Scientist: The target is an Actinomycetota DUF177 domain-containing protein: MMVGSSTSGADRLIIDVVELQRRTGTRRGVSASLVLPDLEVGERCVLDGRLDVDLVVEAATEGVVAVGGLRGESRVPCRRCLEDVVEPLEVEMREIFERHPTEGETWPIEDERIDLTPVVRELALLGLPLAPVCREDCAGPEPDRFPAIAHVEPVEDAPTLRDERWAALDDLTFDD

The starting minibinder has 63 residues: DKKEELKRELRKLEEELINRFTKDFEELVEKNGKNSKRMERRYKRKALKQIYKEMKRLIKRFQ

Where do they meet?

Colleague: The binder's two helices cover hydrophobic target residues, including V41, L125, L126, L130, W166 and L169, amid charged ones such as R44, R79 and E122. All structures and binding outcomes here are computed, not measured.

Scientist: Take L28F/Y43F. Binder L28, in helix 1, touches target V41, L125 and L126; Y43, in helix 2, touches L126 and L130. Stronger or weaker than the start?

Colleague: Much weaker, by prediction. F28 keeps only L125, F43 only L126, and binder K31 loses its salt bridge to target E40. The ring at 28 may fit poorly, though the missing tyrosine hydroxyl could also matter.

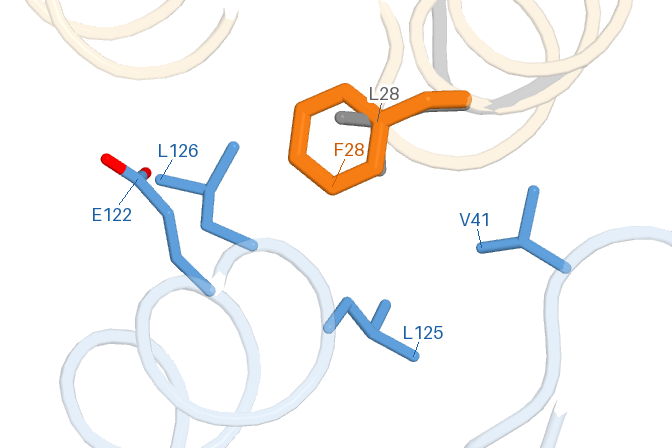
L28F beside target V41, E122, L125 and L126, with the old side chain gray, the new one orange and target residues blue. The close-ups each come from a single predicted structure, whose polar contacts are dashed; only those that persist from model to model count as bonds in the text.

Scientist: Both changes in L6I/D24E are in helix 1. L6 has no lasting contact, and D24 forms a salt bridge with target R44. Briefly, the effect on binding?

Colleague: Predicted to impair it. I6 stays clear of the target and E24 keeps the bridge. The binder shifts, but the contacts don't explain the decline.

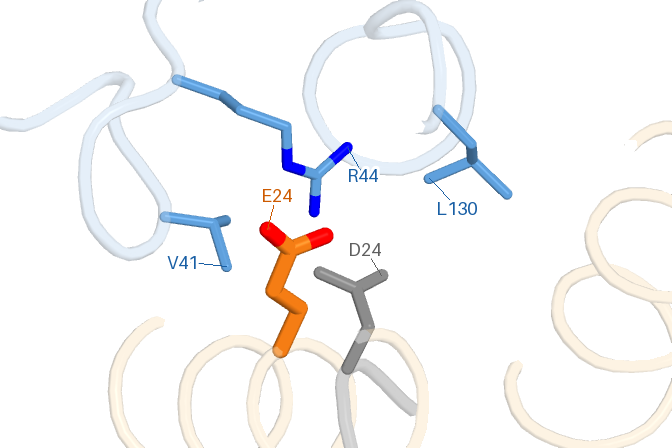
D24E with target V41, R44 and L130.

Scientist: In helix 1, K2 has no stable contact and T22 grazes target W166. After K2R/T22K, does the binder bind more or less avidly?

Colleague: More avidly, the prediction suggests, so this candidate becomes the current lead. R2 brushes target P147 and I149, K22 has no lasting partner, and the binder repositions. Such faint contacts offer no clear explanation.

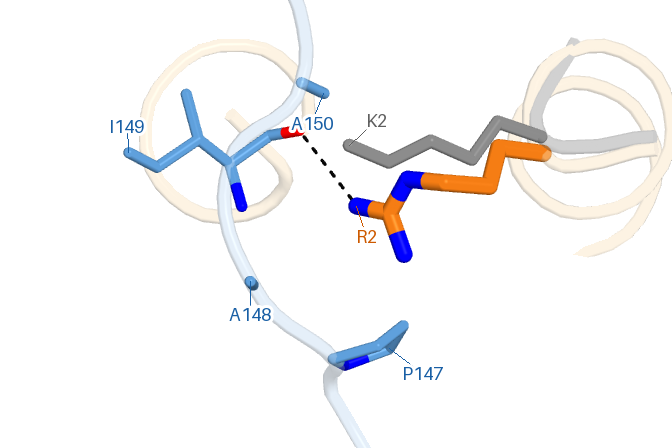
K2R near target P147, A148, I149 and A150.

Scientist: Helix 1's F21 rests against target L130, and the terminal Q63 skims I149 and V152. Estimate what F21M/Q63H does to the current lead.

Colleague: A large predicted impairment. M21 hardly reaches L130, H63 makes no lasting contact, and binder K46 loses hydrogen bonds to the backbone of target L126 and G127. The aromatic ring may help seat this region, though its effect isn't isolated.

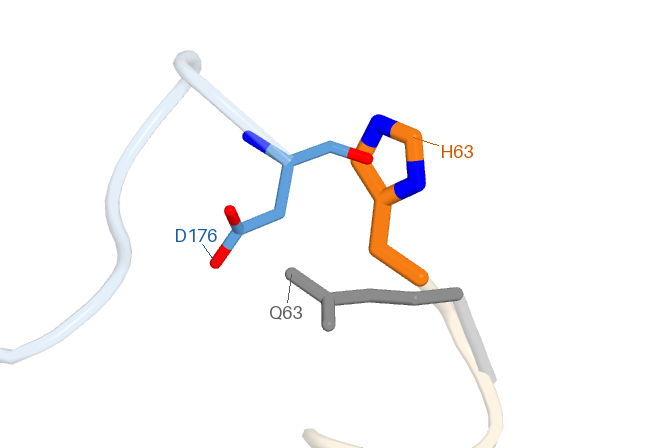
Q63H with target D176.

Scientist: In helix 1, R11 has no regular partner, while L28 meets target V41, L125 and L126. Can you tell me whether R11A/L28M improves or worsens binding?

Colleague: It worsens modelled binding greatly. A11 stays out of contact, M28 loses L126, and binder K31 loses its backbone hydrogen bond with target R121. Flexible methionine may fill this patch less well than branched leucine.

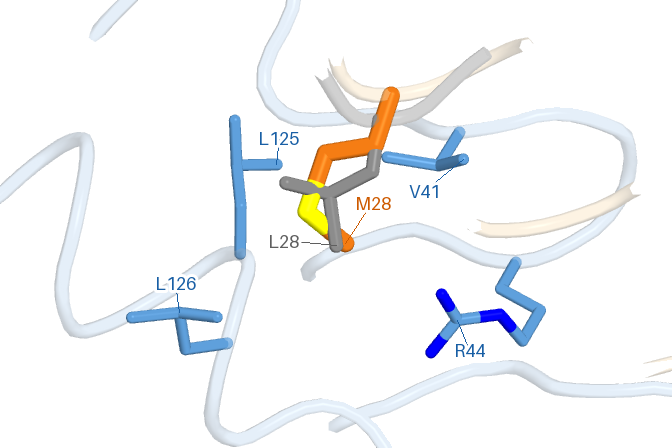
L28M among target V41, R44, L125 and L126.

Scientist: Helix 1's E27 touches target V41 and hydrogen-bonds to G42's backbone; helix 2's R41 pairs with target E105. I'm worried E27V/R41F might wreck binding. Should I be?

Colleague: Yes, binding is predicted to worsen. V27 keeps only V41, F41 finds no partner, and binder R38 loses its backbone bond to target G104. Neither hydrophobic replacement can make the original polar interaction, which probably costs something.

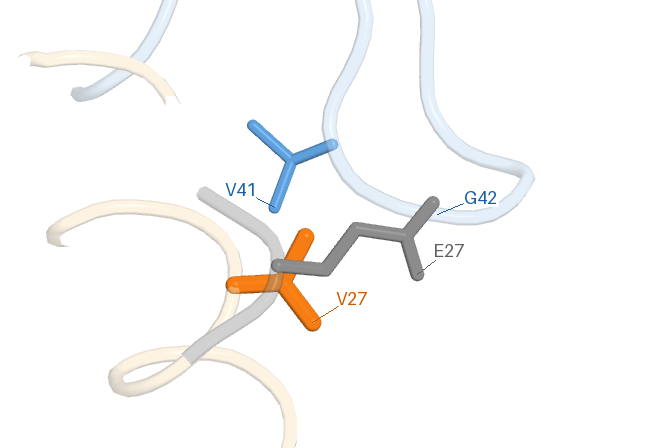
E27V beside target V41 and G42.

Scientist: In helix 2, R38 bonds backbone to backbone with target G104, lies against W107 and pairs with E122. K60 has no steady contact. Is R38S/K60I a stronger or weaker binder?

Colleague: A weaker one, as modelled. S38 merely brushes G104, and I60 brushes target I149. Serine presumably lacks both the reach for W107 and the charge for E122.

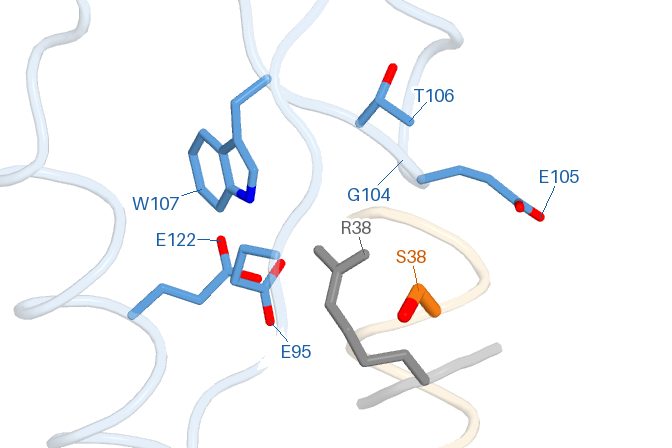
R38S with target E95, G104, E105, T106, W107 and E122.

Scientist: Also in helix 2, M39 touches target E122 and Y52 grazes L172. In brief, M39R/Y52F and binding?

Colleague: Expected to impair it badly. R39 adds a salt bridge to E122 and F52 meets target L169, but the binder shifts and K31 loses its bond with target R121. Another arginine beside binder R38 may crowd the site, though that is uncertain.

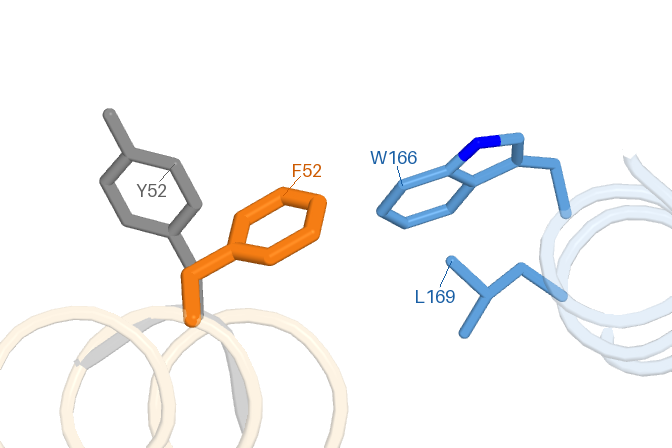
Y52F near target W166 and L169.

Scientist: Helix 1's I18 lightly contacts target W166 and L169, and helix 2's R61 sits near the like-charged target R80. More or less avid after I18F/R61Y?

Colleague: Less avid, it seems from the prediction. F18 rests on L169, while Y61 lies against target F146 and P147 and hydrogen-bonds to their backbone. These contacts look favorable and leave the decline unexplained.

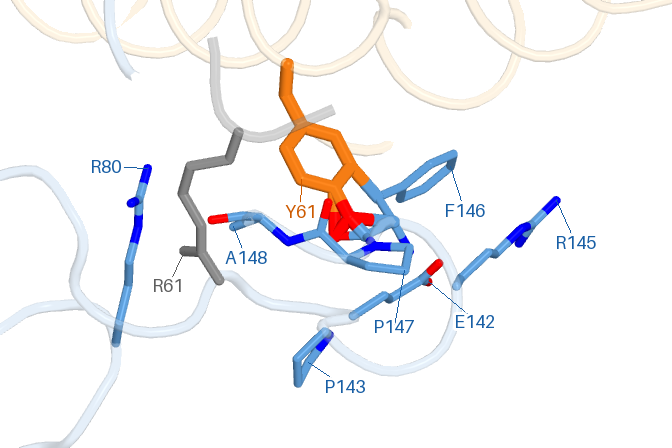
R61Y with target R80, E142, P143, R145, F146, P147 and A148.

Scientist: Binder L28 contacts target V41, L125 and L126; F62, ending helix 2, skims I149. What is your estimate for L28W/F62W?

Colleague: It likely impairs predicted binding severely. The complex can't be placed reliably, so there are no new contacts to trust. Tryptophan may be too bulky at 28, but W62 could contribute.

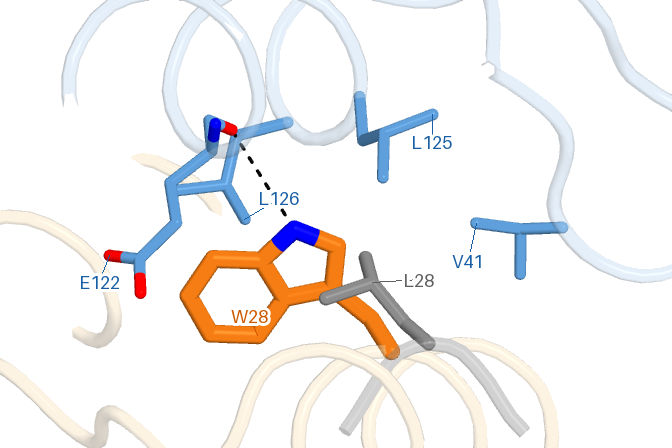
L28W with target V41, E122, L125 and L126.

Scientist: Helix 1's L13 grazes target R79, and helix 2's L58 rests against F146. Does L13R/L58H improve or worsen binding?

Colleague: Neither; the prediction looks neutral, and the current lead stays. R13 has no lasting contact, and H58 just brushes target I149. Both leucine contacts appear dispensable.

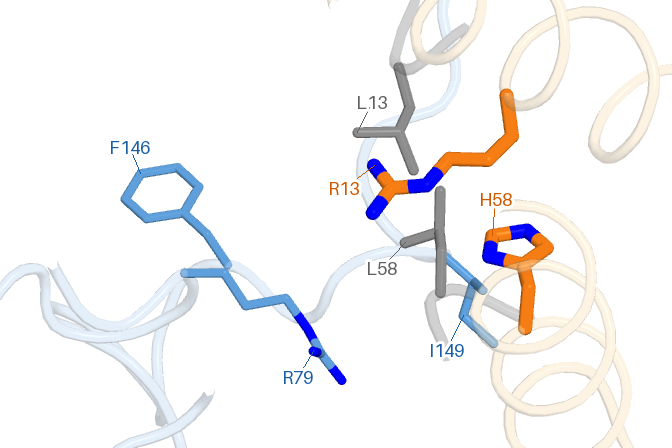
L13R and L58H near target R79, F146 and I149.

Scientist: In helix 2, M39 touches target E122, and R61 sits close to target R80. Should I worry about M39L/R61E?

Colleague: No, it is predicted to enhance binding, and joins K2R/T22K in the current lead. L39 keeps E122 and adds target L126, while E61 forms a salt bridge with R80. Added hydrophobic contact and relief of charge repulsion are both plausible causes.

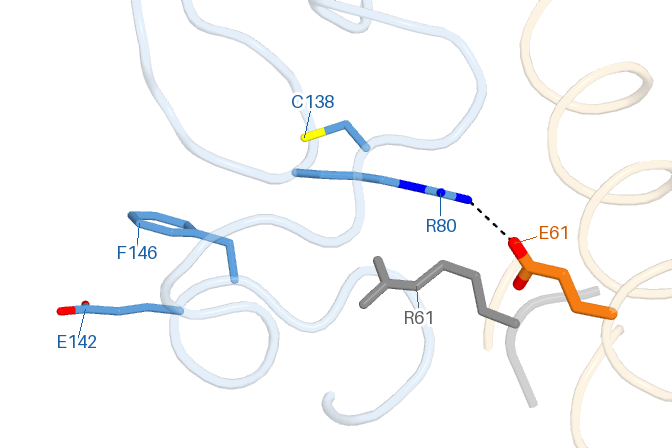
R61E with target R80, C138, E142 and F146.

Scientist: Helix 1's E26 has no regular partner, while R38 engages target G104, W107 and E122. Which describes E26R/R38L, stronger or weaker?

Colleague: Far weaker, by prediction. R26 stays unengaged. L38 keeps the G104 backbone bond and touches target E105, but loses W107 and E122. Serine lost those too, suggesting that arginine's length and charge matter here.

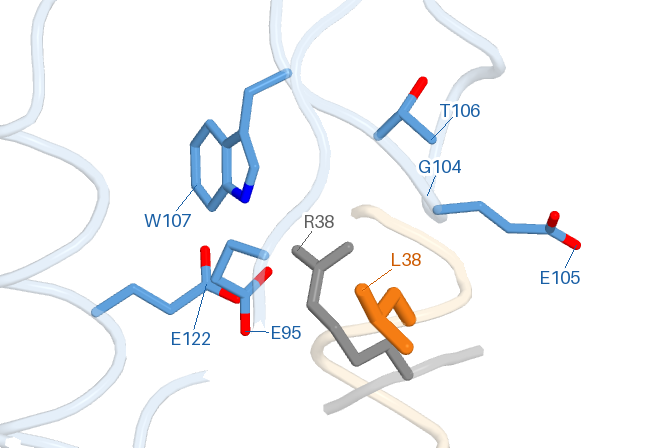
R38L with target E95, G104, E105, T106, W107 and E122.

Scientist: S36, in the binder's loop, brushes target G104. Helix 2's E54 lies along target R79 and forms a salt bridge with it. Briefly, S36V/E54D?

Colleague: Predicted to impair binding sharply. V36 loses contact, the shorter D54 keeps only the bridge, and binder K46 loses its bond to target G127. Aspartate may pull the helix out of position, or branched valine may strain the loop.

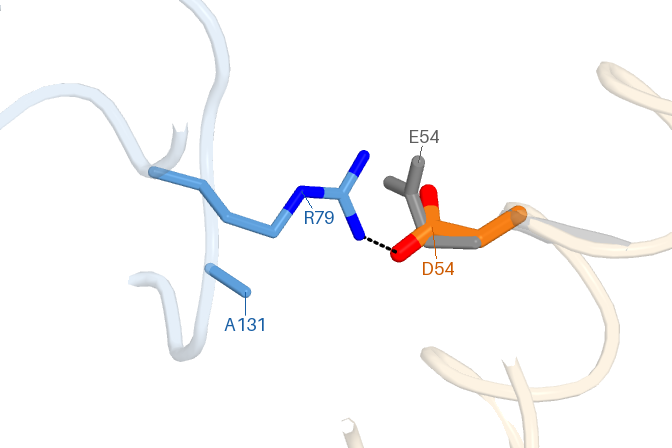
E54D near target R79 and A131.

Scientist: Helix 1's K7 has no stable contact; helix 2's L48 touches target W166 and L169. After K7E/L48K, is binding more or less avid?

Colleague: Apparently neither; modelled binding looks unchanged, so neither change is kept. E7 stays unengaged. K48 keeps L169 and pairs with target D170, perhaps offsetting the W166 contact lost by binder positions 18, 47 and 48.

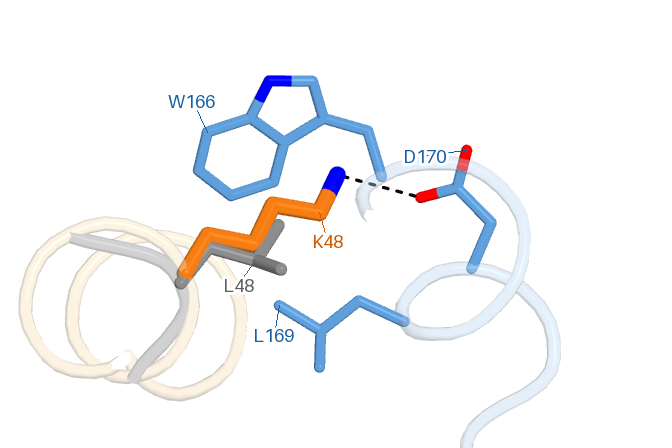
L48K beside target W166, L169 and D170.

Scientist: Helix 1's N19 has no lasting partner, and binder E61 pairs with target R80. Would you estimate that N19I/E61Y improves, impairs or maintains binding?

Colleague: It likely maintains predicted binding; the current lead stands. Neither new residue holds a contact, so the R80 bridge seems dispensable. The earlier gain may owe more to L39, or simply to removing R61.

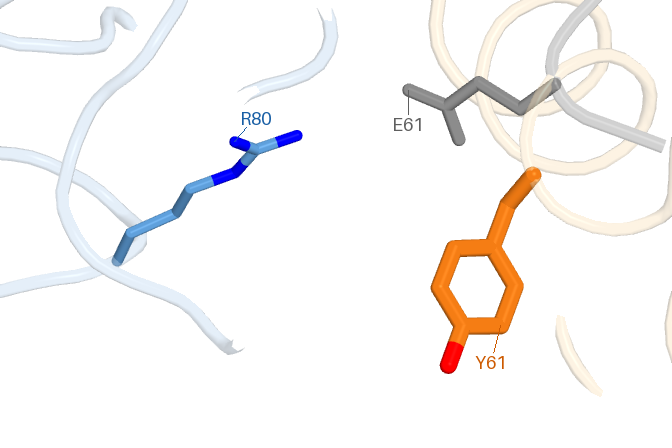
E61Y with target R80.

Scientist: In the current lead, L28 touches target V41 and L125, while helix 2's K56 has no steady partner. Does L28I/K56E improve or worsen binding?

Colleague: Neither, by prediction, so it isn't carried forward. E56 stays unengaged and I28 keeps only V41, but binder K31 now touches L125. Compact, branched isoleucine seems tolerable where phenylalanine, methionine and tryptophan may not be.

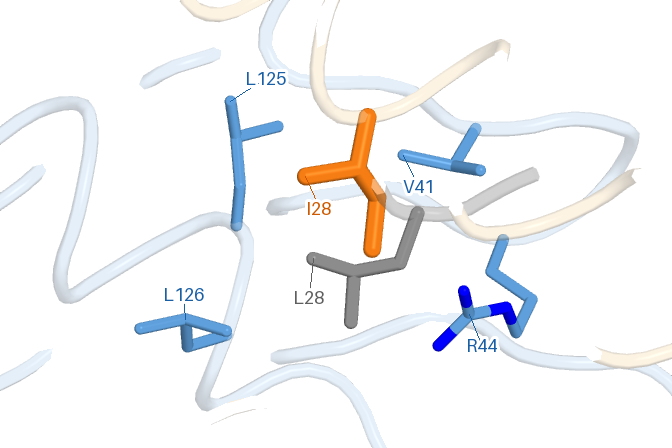
L28I among target V41, R44, L125 and L126.

Scientist: Which design comes out best overall?

Colleague: K2R/T22K/M39L/R61E, which has a confidently modelled interface and is predicted to bind far better than the start: DRKEELKRELRKLEEELINRFKKDFEELVEKNGKNSKRLERRYKRKALKQIYKEMKRLIKEFQ

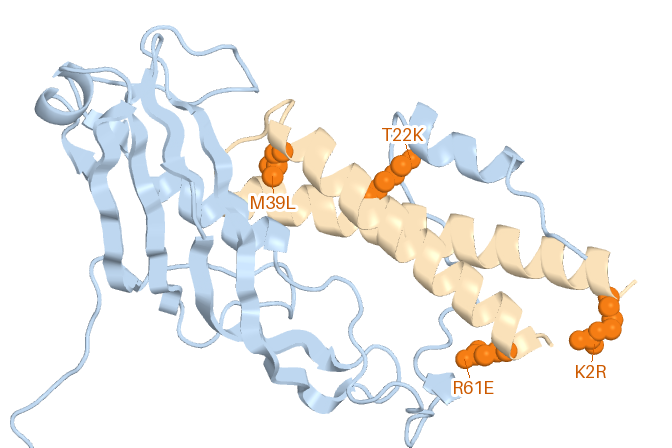
The whole final complex, with the target pale blue, the binder pale orange and side chains that differ from the start as orange spheres.

Scientist: So what does this target want from a binder?

Colleague: Changes came in pairs, so single-position preferences are inferences. The predictions favor leucine or isoleucine at binder 28 against target V41, aromatic residues at 21 and 43 over L130, and leucine at 39 reaching L126. Binder A47, L48 and I51 cover target W166, though some of that contact can go.

Among polar positions, they favor arginine at 38 for target W107 and E122, arginine at 41 for E105, and glutamate at 27 and 54 for G42's backbone and R79. Binder K46's hydrogen bonds to the backbone of target L126 to L128, and K31's to R121, look worth preserving.

They argue against aromatics or methionine at 28, replacing R38 with a short or hydrophobic residue, and probably positive charge at 39 or 61. An added salt bridge alone is no assurance of better predicted binding.